# Side-chain replacements in a nanobody modelled against a mycobacterial kinase

A glutamate, set where a short loop entered a strand, was the most distinctive residue of this site on a serine/threonine protein kinase from Mycobacteriaceae. The sequence used may represent only one domain. No binder described here was made or assayed; all structures and effects on binding were computed.

Target sequence: MPAQPHTRRTVRARTAVGFLGAAGALAIASPAAAQPNIATDHNGYVGTAAYCQGSAAAVAFGRTTEALVAICKAPDGELQYRGVRLSDESALMLTATADDSGGFTAANGDVVYDVSSAELLVAEGGKTLHRQPMLQYYAPNNDWSSD

Starting nanobody: QVQLQESGGGLVAAGGSLRLSCAASGNTFSIYRMGWYRQAPGKERELVASISTILGTKYADSVKGRFTISRDNAKNTVYLAMASLKPEDTAVYYCAAGRFFTGGGYYRPGDEYDYWGQGTQVTVSS

A model of the two together, with the target as the first chain:
């Protein structure tokens, strides 16, 4: 296997900082037993499928009470949604597109996943299946331009 | 295209200890969880222990407190330390490794582990 690339994007703030972490808002009946503290770097949640591998770079990643999400950009500009369910580590990977509001959309048939600094929204046929606030959201910045 | 190689099985007296190893090689960059399963003759394969970044370690009730799973990420190797062995622990032990799901859709039962070793026999005599 090739070594991991040296492509590095380091970070500063701006776009997606957020009220997300502050809110933890729906501080609700989460399973009290600690969600594991999952290490991150500029490409996502280390050691999980919500991590941008190879030469891809994260343009966003975050977590809700039930999921990890990463949006990975390949060198050719293609975006990939990577979703991980925390309860069993199942993973889903889909082609993604940027939307007009600074978020991202991915679809698997009639099921649509919308990712933004505020939430992960999952809908089928226009009906919301899940709406989960982002408890963490990162849009890695570096010296060459943020969003 | 991951190869798993188990080692460390054998014959041991009841109350004894063994340490199984499973080294992963090949295209390992997508492996995020590993586990040990066992199958006794005439029985279904059952989970013994698993380890992953998100869920940490998990054990079957029958081995909890006696077995310990651990992982050396630098060597892509998972271990199963087995202590206080009983005749009922006699089985073929299989290493398994899971990669993230690569197609569209949600996880389904049976898609959890993609790679399996050939197994190593553990026999516990009374």
């Amino acid at each position: 296997m090739p070594a991991q690339p040296h492509t590095r994007r380091t970070v500063r703030a701006r776009t997606a900082v957020g009220f997300l972490g502050a809110a933890g808002a729906l501080a609700i009946a989460s399973p009290a037993a600690a969600q594991p503290n999952i290490a991150t770097d500029h490409n996502g949640y280390v050691g999980t499928a919500a991590y941008c591998q190879g030469s891809a770079a994260a343009v966003a990643f975050g977590r809700t009470t039930e999921a990890l999400v990463a949006i990975c950009k390949a060198p050719d500009g293609e975006l990939q949604y990577r979703g991980v369910r925390l309860s069993d580590e199942s993973a889903l990977m889909l082609t993604a597109t940027a939307d007009d509001s600074g978020g991202f959309t991915a679809a698997n048939g009639d099921v649509v996943y919308d990712v933004s600094s505020a939430e992960l929204l999952v809908a089928e046929g226009g009906k919301t299946l899940h709406r989960q606030p982002m408890l963490q959201y990162y849009a890695p910045n570096n010296d060459w331009s943020s969003d | 295209q991951v190869q798993l190689q188990e080692s460390g099985g054998g014959l041991v007296a009841a109350g004894g200890s063994l340490r199984l190893s499973c080294a992963a090689s090949g295209n390992t960059f997508s492996i995020y969880r590993m586990g040990w399963y066992r199958q006794a003759p005439g029985k279904e394969r059952e989970l013994v222990a698993s380890i992953s970044t998100i869920l940490g370690t998990k054990y079957a009730d029958s081995v909890k407190g006696r077995f310990t799973i651990s992982r050396d990420n630098a060597k892509n190797t998972v271990y199963l330390a087995m202590a206080s062995l009983k005749p009922e622990d006699t089985a073929v032990y299989y290493c398994a490794a899971g990669r993230f799901f690569t197609g569209g859709g949600y996880y389904r039962p049976g898609d959890e582990y993609d790679y399996w070793g050939q197994g190593t026999q553990v026999t516990v005599s009374s």

Numbering ran sequentially along each chain, without an antibody scheme. In the starting model, that glutamate, target E89, formed a salt bridge with binder R33 and hydrogen bonds with binder Y32, S52 and I54. Replacements were all in the binder, and each mutant was compared with the template, the best design up to that point.

## 1. F100P + G104S

In CDR3, F100 packed against target A49, Q53 and M93, while G104 grazed target L92, M93, L94 and N108. The calculation favored the mutant, which became the template. P100 only brushed target Q53, and S104 target Q80 and M93. In the shifted pose, binder F101 reached target M93 and binder Y32 reached target T48, perhaps compensating for the lost ring.

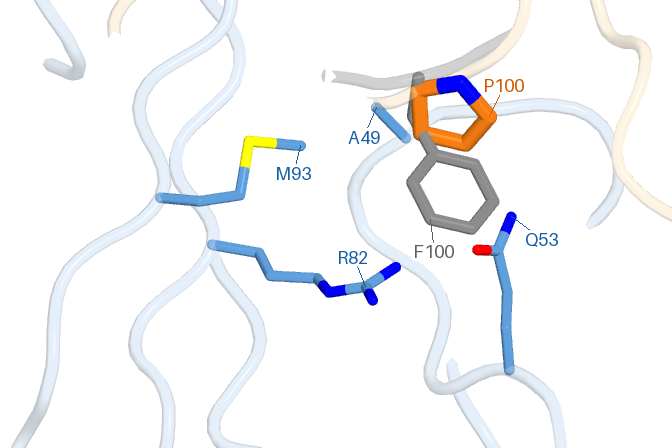
F100P near target A49, Q53, R82 and M93, with the old binder laid onto the new pose (old side chain gray, new orange, target blue). The close-ups each come from a single predicted structure, whose polar contacts are dashed; only those that persist from model to model count as bonds in the text.

## 2. P100D

P100 had only slight contact with target Q53. Aspartate was predicted to be helpful and was carried forward. It too barely met that glutamine, although a shift brought binder S30 against it. A polar side chain may have suited the neighboring amide better.

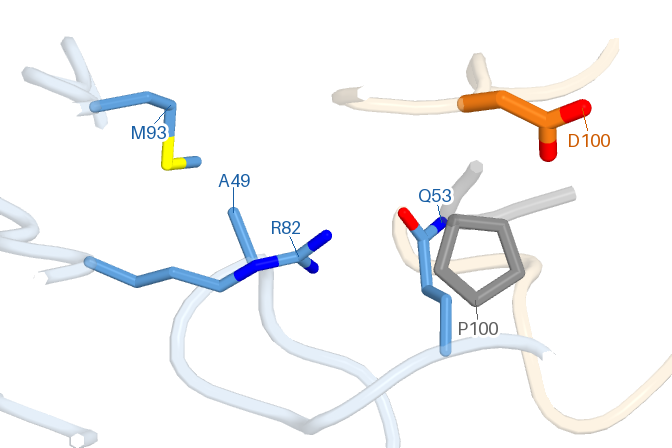
P100D with target A49, Q53, R82 and M93.

## 3. G105T + Y107I

G105 and Y107 made backbone hydrogen bonds to target M93 and A91, respectively, and the tyrosine also packed on that methionine. By the model, this mutant was less likely to bind. Both bonds survived, but I107 packed on target A91 instead, and binder F101 lost its hydrogen bond to target R82. Two β-branched residues may have fitted poorly along this strand.

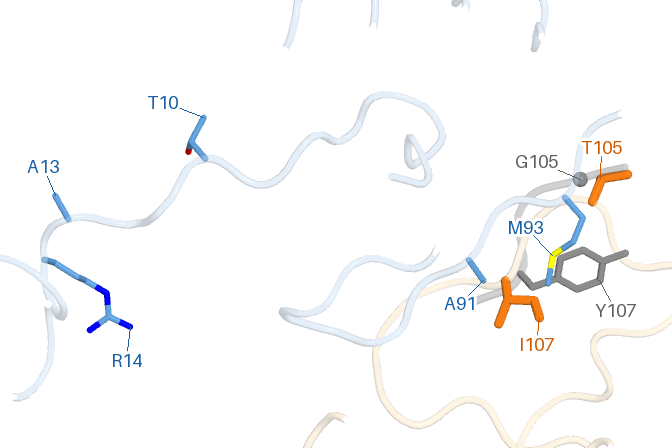
G105T and Y107I with target T10, A13, A91 and M93.

## 4. Y106R

Y106 rested against target A16 and S90. Arginine was strongly disfavored by the calculation. It lay on target L92 in a shifted pose, where a nonpolar neighbor probably offered little to its charge.

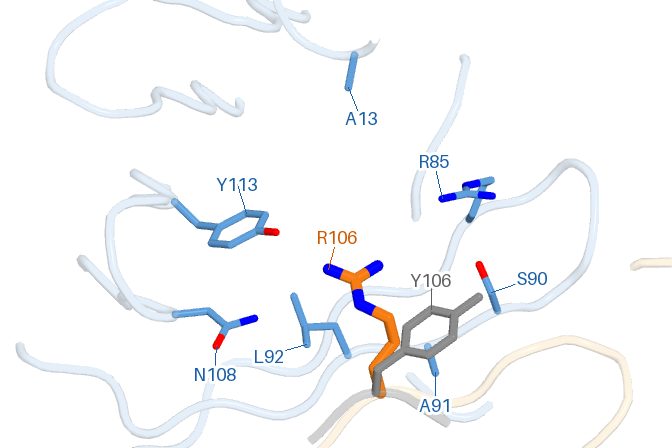
Y106R with target S90, A91, L92 and N108.

## 5. T53F + P109S

T53, in CDR2, packed on target I38 and T48 and hydrogen-bonded to the target's G47 backbone. P109 lay against target D88 and S90. The pair was predicted to be harmful. F53 touched target G47 but had no hydroxyl for the bond, and S109 barely reached target S90. A new salt bridge from binder D100 to target R82 apparently did not offset these losses.

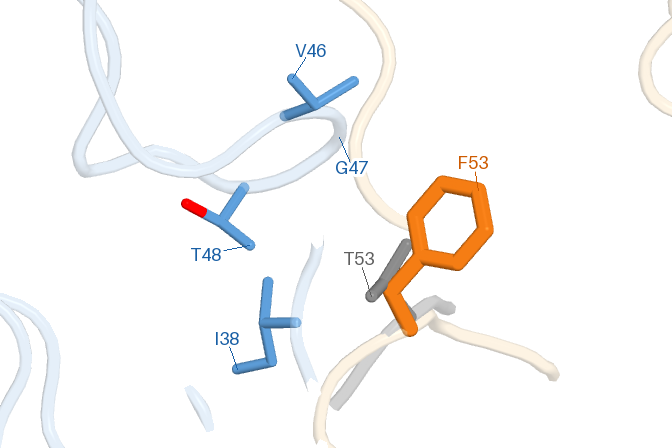
T53F with target I38, V46, G47 and T48.

## 6. F29M + S52K

F29 grazed target Y51, and S52 hydrogen-bonded to target E89. The model made binding much less likely. M29 brushed target Q53, while K52 merely packed on the glutamate, which lost its salt bridge to binder R33. Despite its complementary charge, lysine may have crowded a site suited to serine.

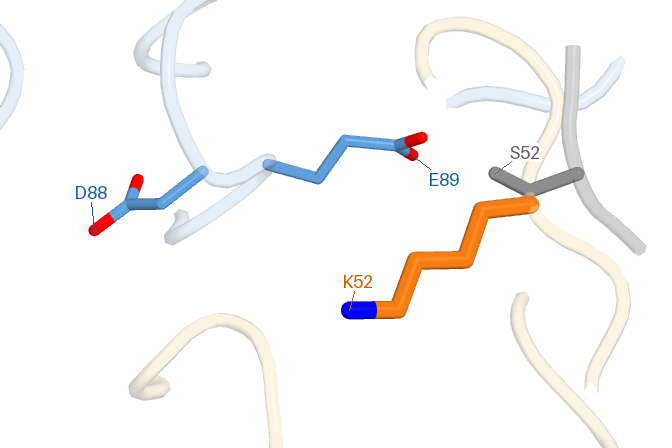
S52K with target D88 and E89.

## 7. S104G

S104 lightly touched target T10, M93, L94 and T95. Restoring glycine was predicted to be harmless but brought no gain, so serine stayed. G104 grazed only target M93. The serine evidently contributed little, which pointed to F100P as the more useful replacement in mutant 1.

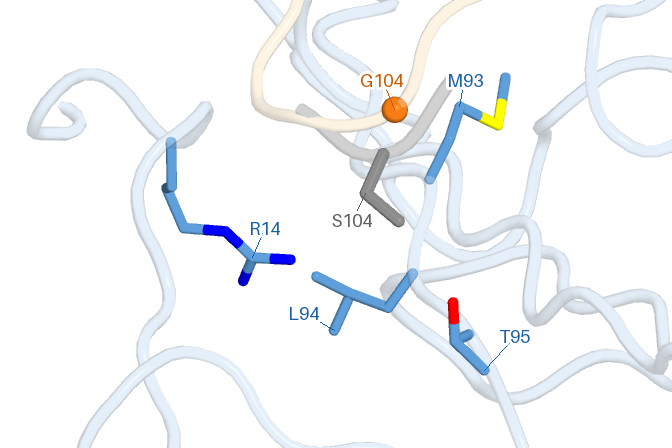
S104G with target R14, M93, L94 and T95.

## 8. Y107L + P109N

Y107 engaged target A91 and M93, and P109 packed on target D88 and S90. The calculation heavily disfavored replacing both. L107 moved to target H130, and N109 barely touched target R85. CDR3 seemed to have slipped from its strand, possibly for want of the aromatic ring or the rigid proline.

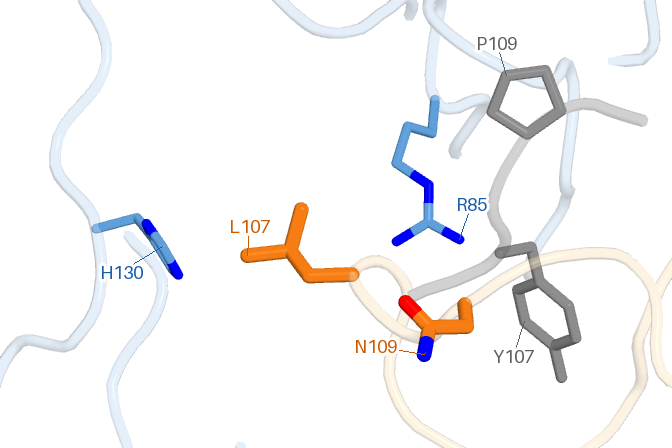
Y107L and P109N near target R85 and H130, with the old binder laid onto the new pose.

## 9. S104R + Y107Q

S104 skimmed target T10 and M93 to T95, while Y107 held target A91 and M93. This combination was predicted to be very harmful. No reliable binding arrangement emerged, so contacts could not explain the result.

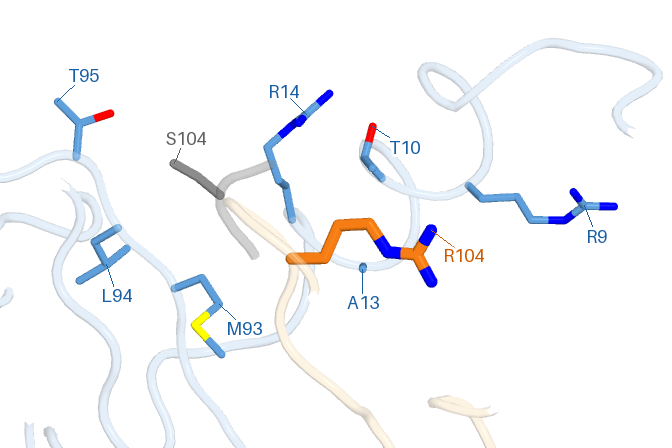
S104R near target R9, T10, R14 and M93, with the mutant laid onto the template's pose.

## 10. Y32F + Y106L

Y32, in CDR1, packed on target T48 and E89, and Y106 on target A16 and S90. The mutant was far less likely to bind, by the model. It adopted a different pose, with F32 on target G47, T48 and A49 and L106 just touching target Y113. Either replacement could have caused the move.

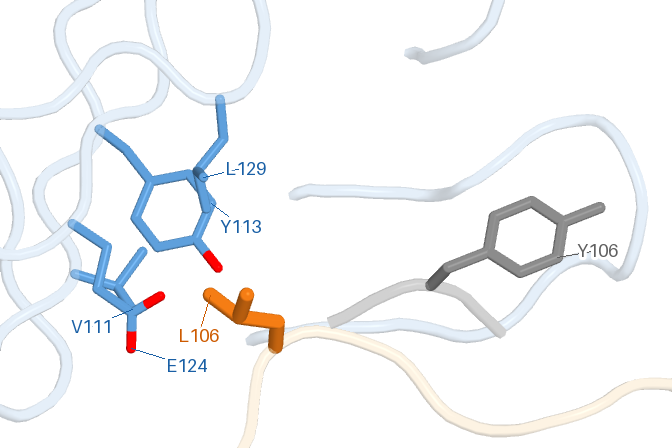
Y106L near target V111, Y113, E124 and L129, with the old binder laid onto the new pose.

## 11. S104G + Y107I

S104 had only light contacts around target M93, on which Y107 packed. The pair was strongly disfavored by the calculation. G104 grazed that methionine, and I107 kept the backbone bond to target A91 but lost the packing. Because S104G alone had been neutral, removal of the tyrosine ring was the likelier cause.

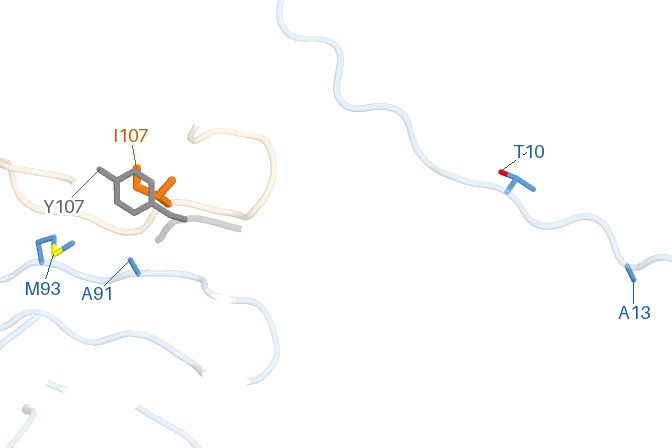
Y107I with target T10, A13, A91 and M93.

## 12. L55I + G105V

L55, in CDR2, packed on target D88 and E89, and G105 paired with the backbone of target M93. The predicted effect was very harmful. Both positions kept these contacts, although binder Y32 lost its packing on target E89. So small a change did not readily explain the penalty.

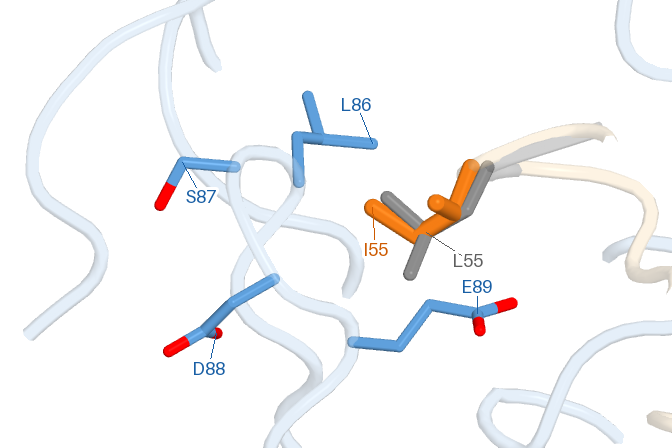
L55I with target L86, S87, D88 and E89.

## 13. N27L + D100H

N27 and D100 barely touched target G54 and Q53, respectively. By the model, binding became much less likely. The mutant had no dependable pose, leaving the cause unresolved.

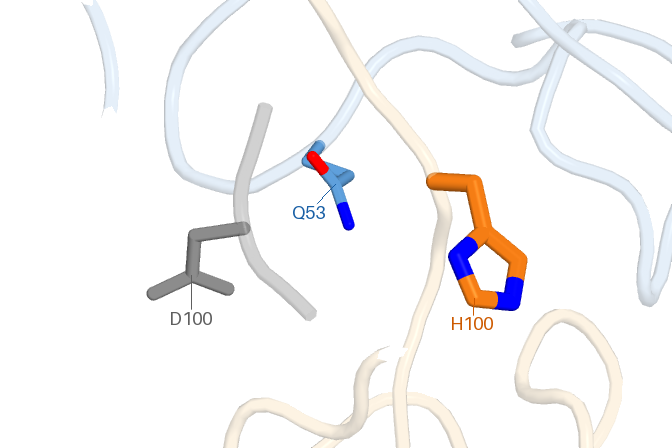
D100H beside target Q53, with the mutant laid onto the template's pose.

## 14. D100S + Y106M

D100 brushed target Q53, and Y106 lay on target A16 and S90. The calculation disfavored this mutant by a wide margin. S100 now grazed target S90 and A91, and M106 target R85 and Y113. Binder Y107 lost its backbone bond to target A91, suggesting that CDR3 had fallen out of register.

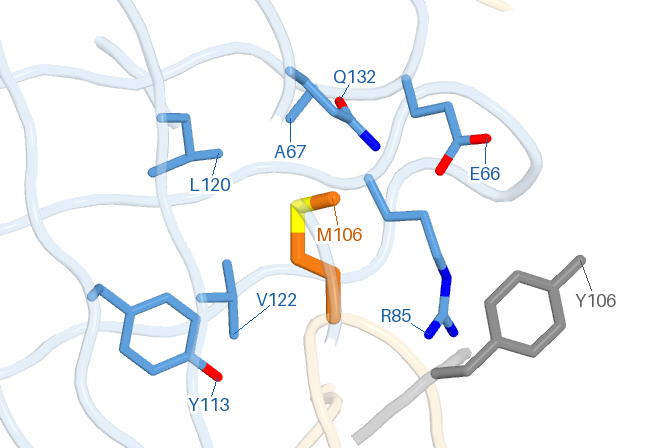
Y106M near target R85, Y113, L120 and V122, with the old binder laid onto the new pose.

## 15. I31V

I31, in CDR1, only grazed target G47. Valine was predicted to be harmless, without benefit, and was not retained. It made no consistent contact, as might be expected at a peripheral position.

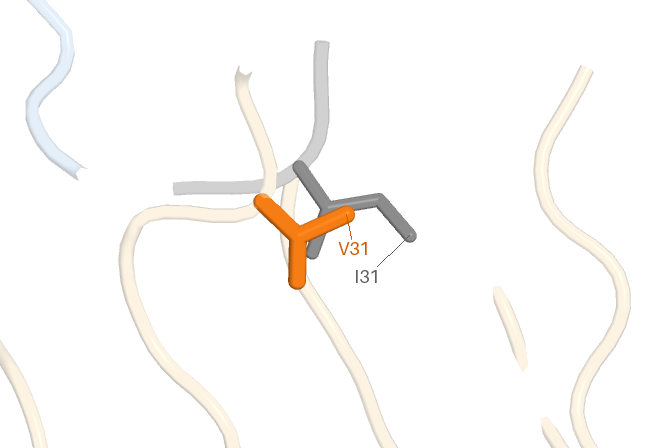
I31V, with no target residue close enough to be drawn.

## 16. Y32P + Y106V

Y32 packed on target T48 and E89, and Y106 on target A16 and S90. The mutant was more likely to bind, by the model, and became the template. P32 lightly touched target G47 to A49 and E89, and V106 target A91, L92 and N108. Binder F29 gained a backbone hydrogen bond to target G47, against which binder T53 now packed. Smaller residues may have allowed a closer approach, although neither replacement was tried alone.

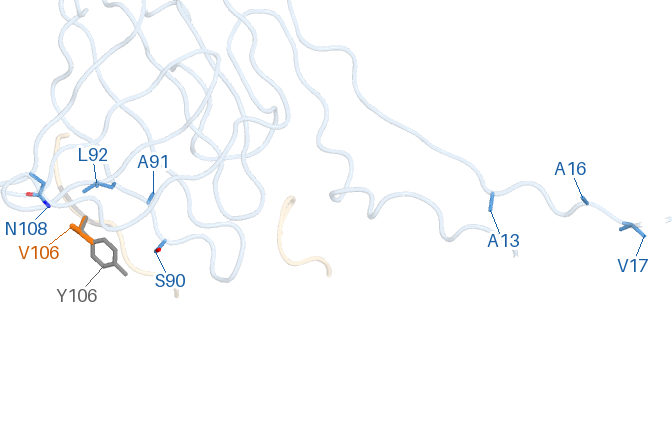
Y106V with target A16, S90, A91, L92 and N108.

## 17. L55I

L55 still packed on target D88 and E89. Isoleucine was disfavored by the calculation. Its partners were unchanged, so contacts gave no explanation; branching nearer the backbone may have suited this loop less well, here and in mutant 12.

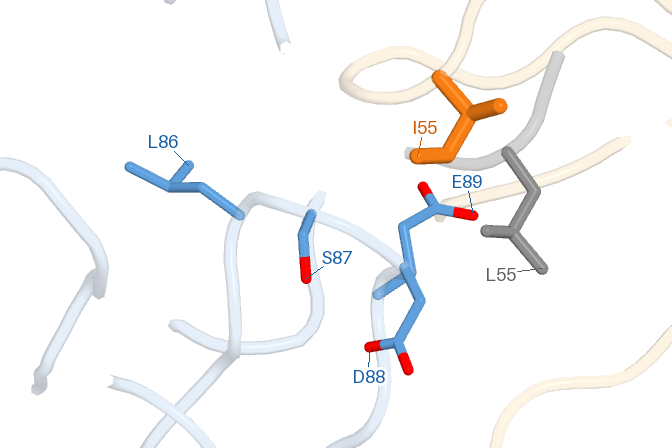
L55I with target L86, S87, D88 and E89.

## 18. T53F + V106R

T53 packed on target I38, G47 and T48 and hydrogen-bonded to the glycine's backbone, while V106 brushed target A91, L92 and N108. Together, the replacements were predicted to be very harmful, and no credible pose was obtained. Phenylalanine at 53 and arginine at 106 had each appeared in a disfavored mutant before, so both may have contributed.

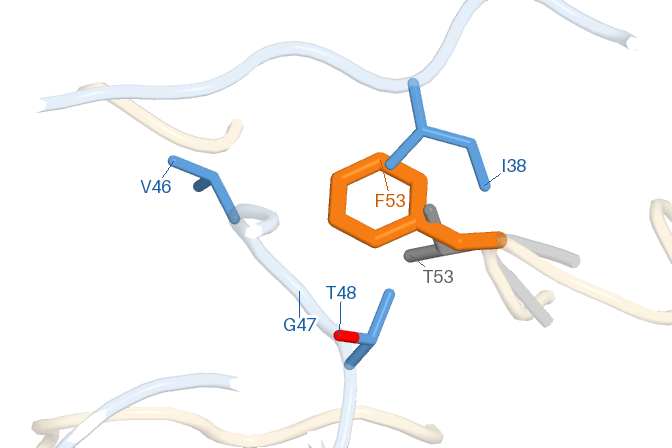
T53F near target I38, V46, G47 and T48, with the mutant laid onto the template's pose.

## The resulting design and the site's preferences

Mutant 16 was the best overall, carrying Y32P + F100D + G104S + Y106V. Its interface was modelled with confidence, and it was predicted to be far more likely to bind than the starting nanobody.

Final sequence: QVQLQESGGGLVAAGGSLRLSCAASGNTFSIPRMGWYRQAPGKERELVASISTILGTKYADSVKGRFTISRDNAKNTVYLAMASLKPEDTAVYYCAAGRDFTGSGVYRPGDEYDYWGQGTQVTVSS

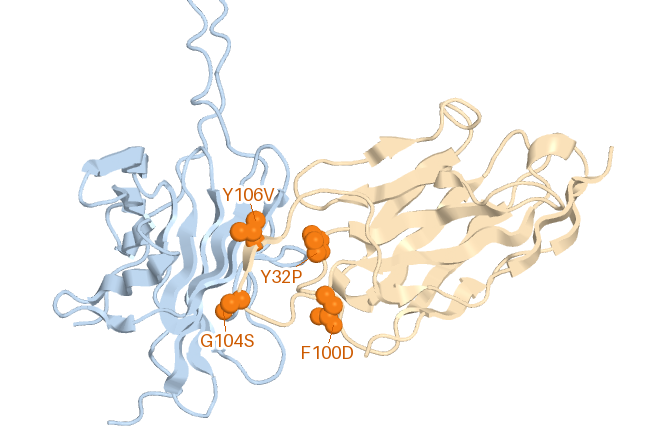
The whole final complex, with the target pale blue, the binder pale orange and side chains that differ from the start as orange spheres.

The predictions favored a binder that held three patches. Target E89 took a salt bridge from binder R33 and a hydrogen bond from the small S52, with nonpolar I54 and L55 packed alongside. The target loop around G47 and T48 paired with the backbone of binder F29, and the small, hydroxyl-bearing T53 bonded to the glycine; nearby, binder D100 hydrogen-bonded to target Q53. The target strand at A91 and M93 paired with the backbones of binder Y107 and G105, while the rings of binder F101 and Y107 covered the methionine and binder P109 rested on target D88 and S90.

Compact residues at binder 32 and 106 were favored as a pair, whereas 31 and 104 tolerated slight shortening. The clearest replacements to avoid were arginine at 106 and isoleucine at 55. On the weaker evidence of paired replacements, the predictions also discouraged bulk at 52 or 53, β-branching at 105, and loss of Y107 or P109.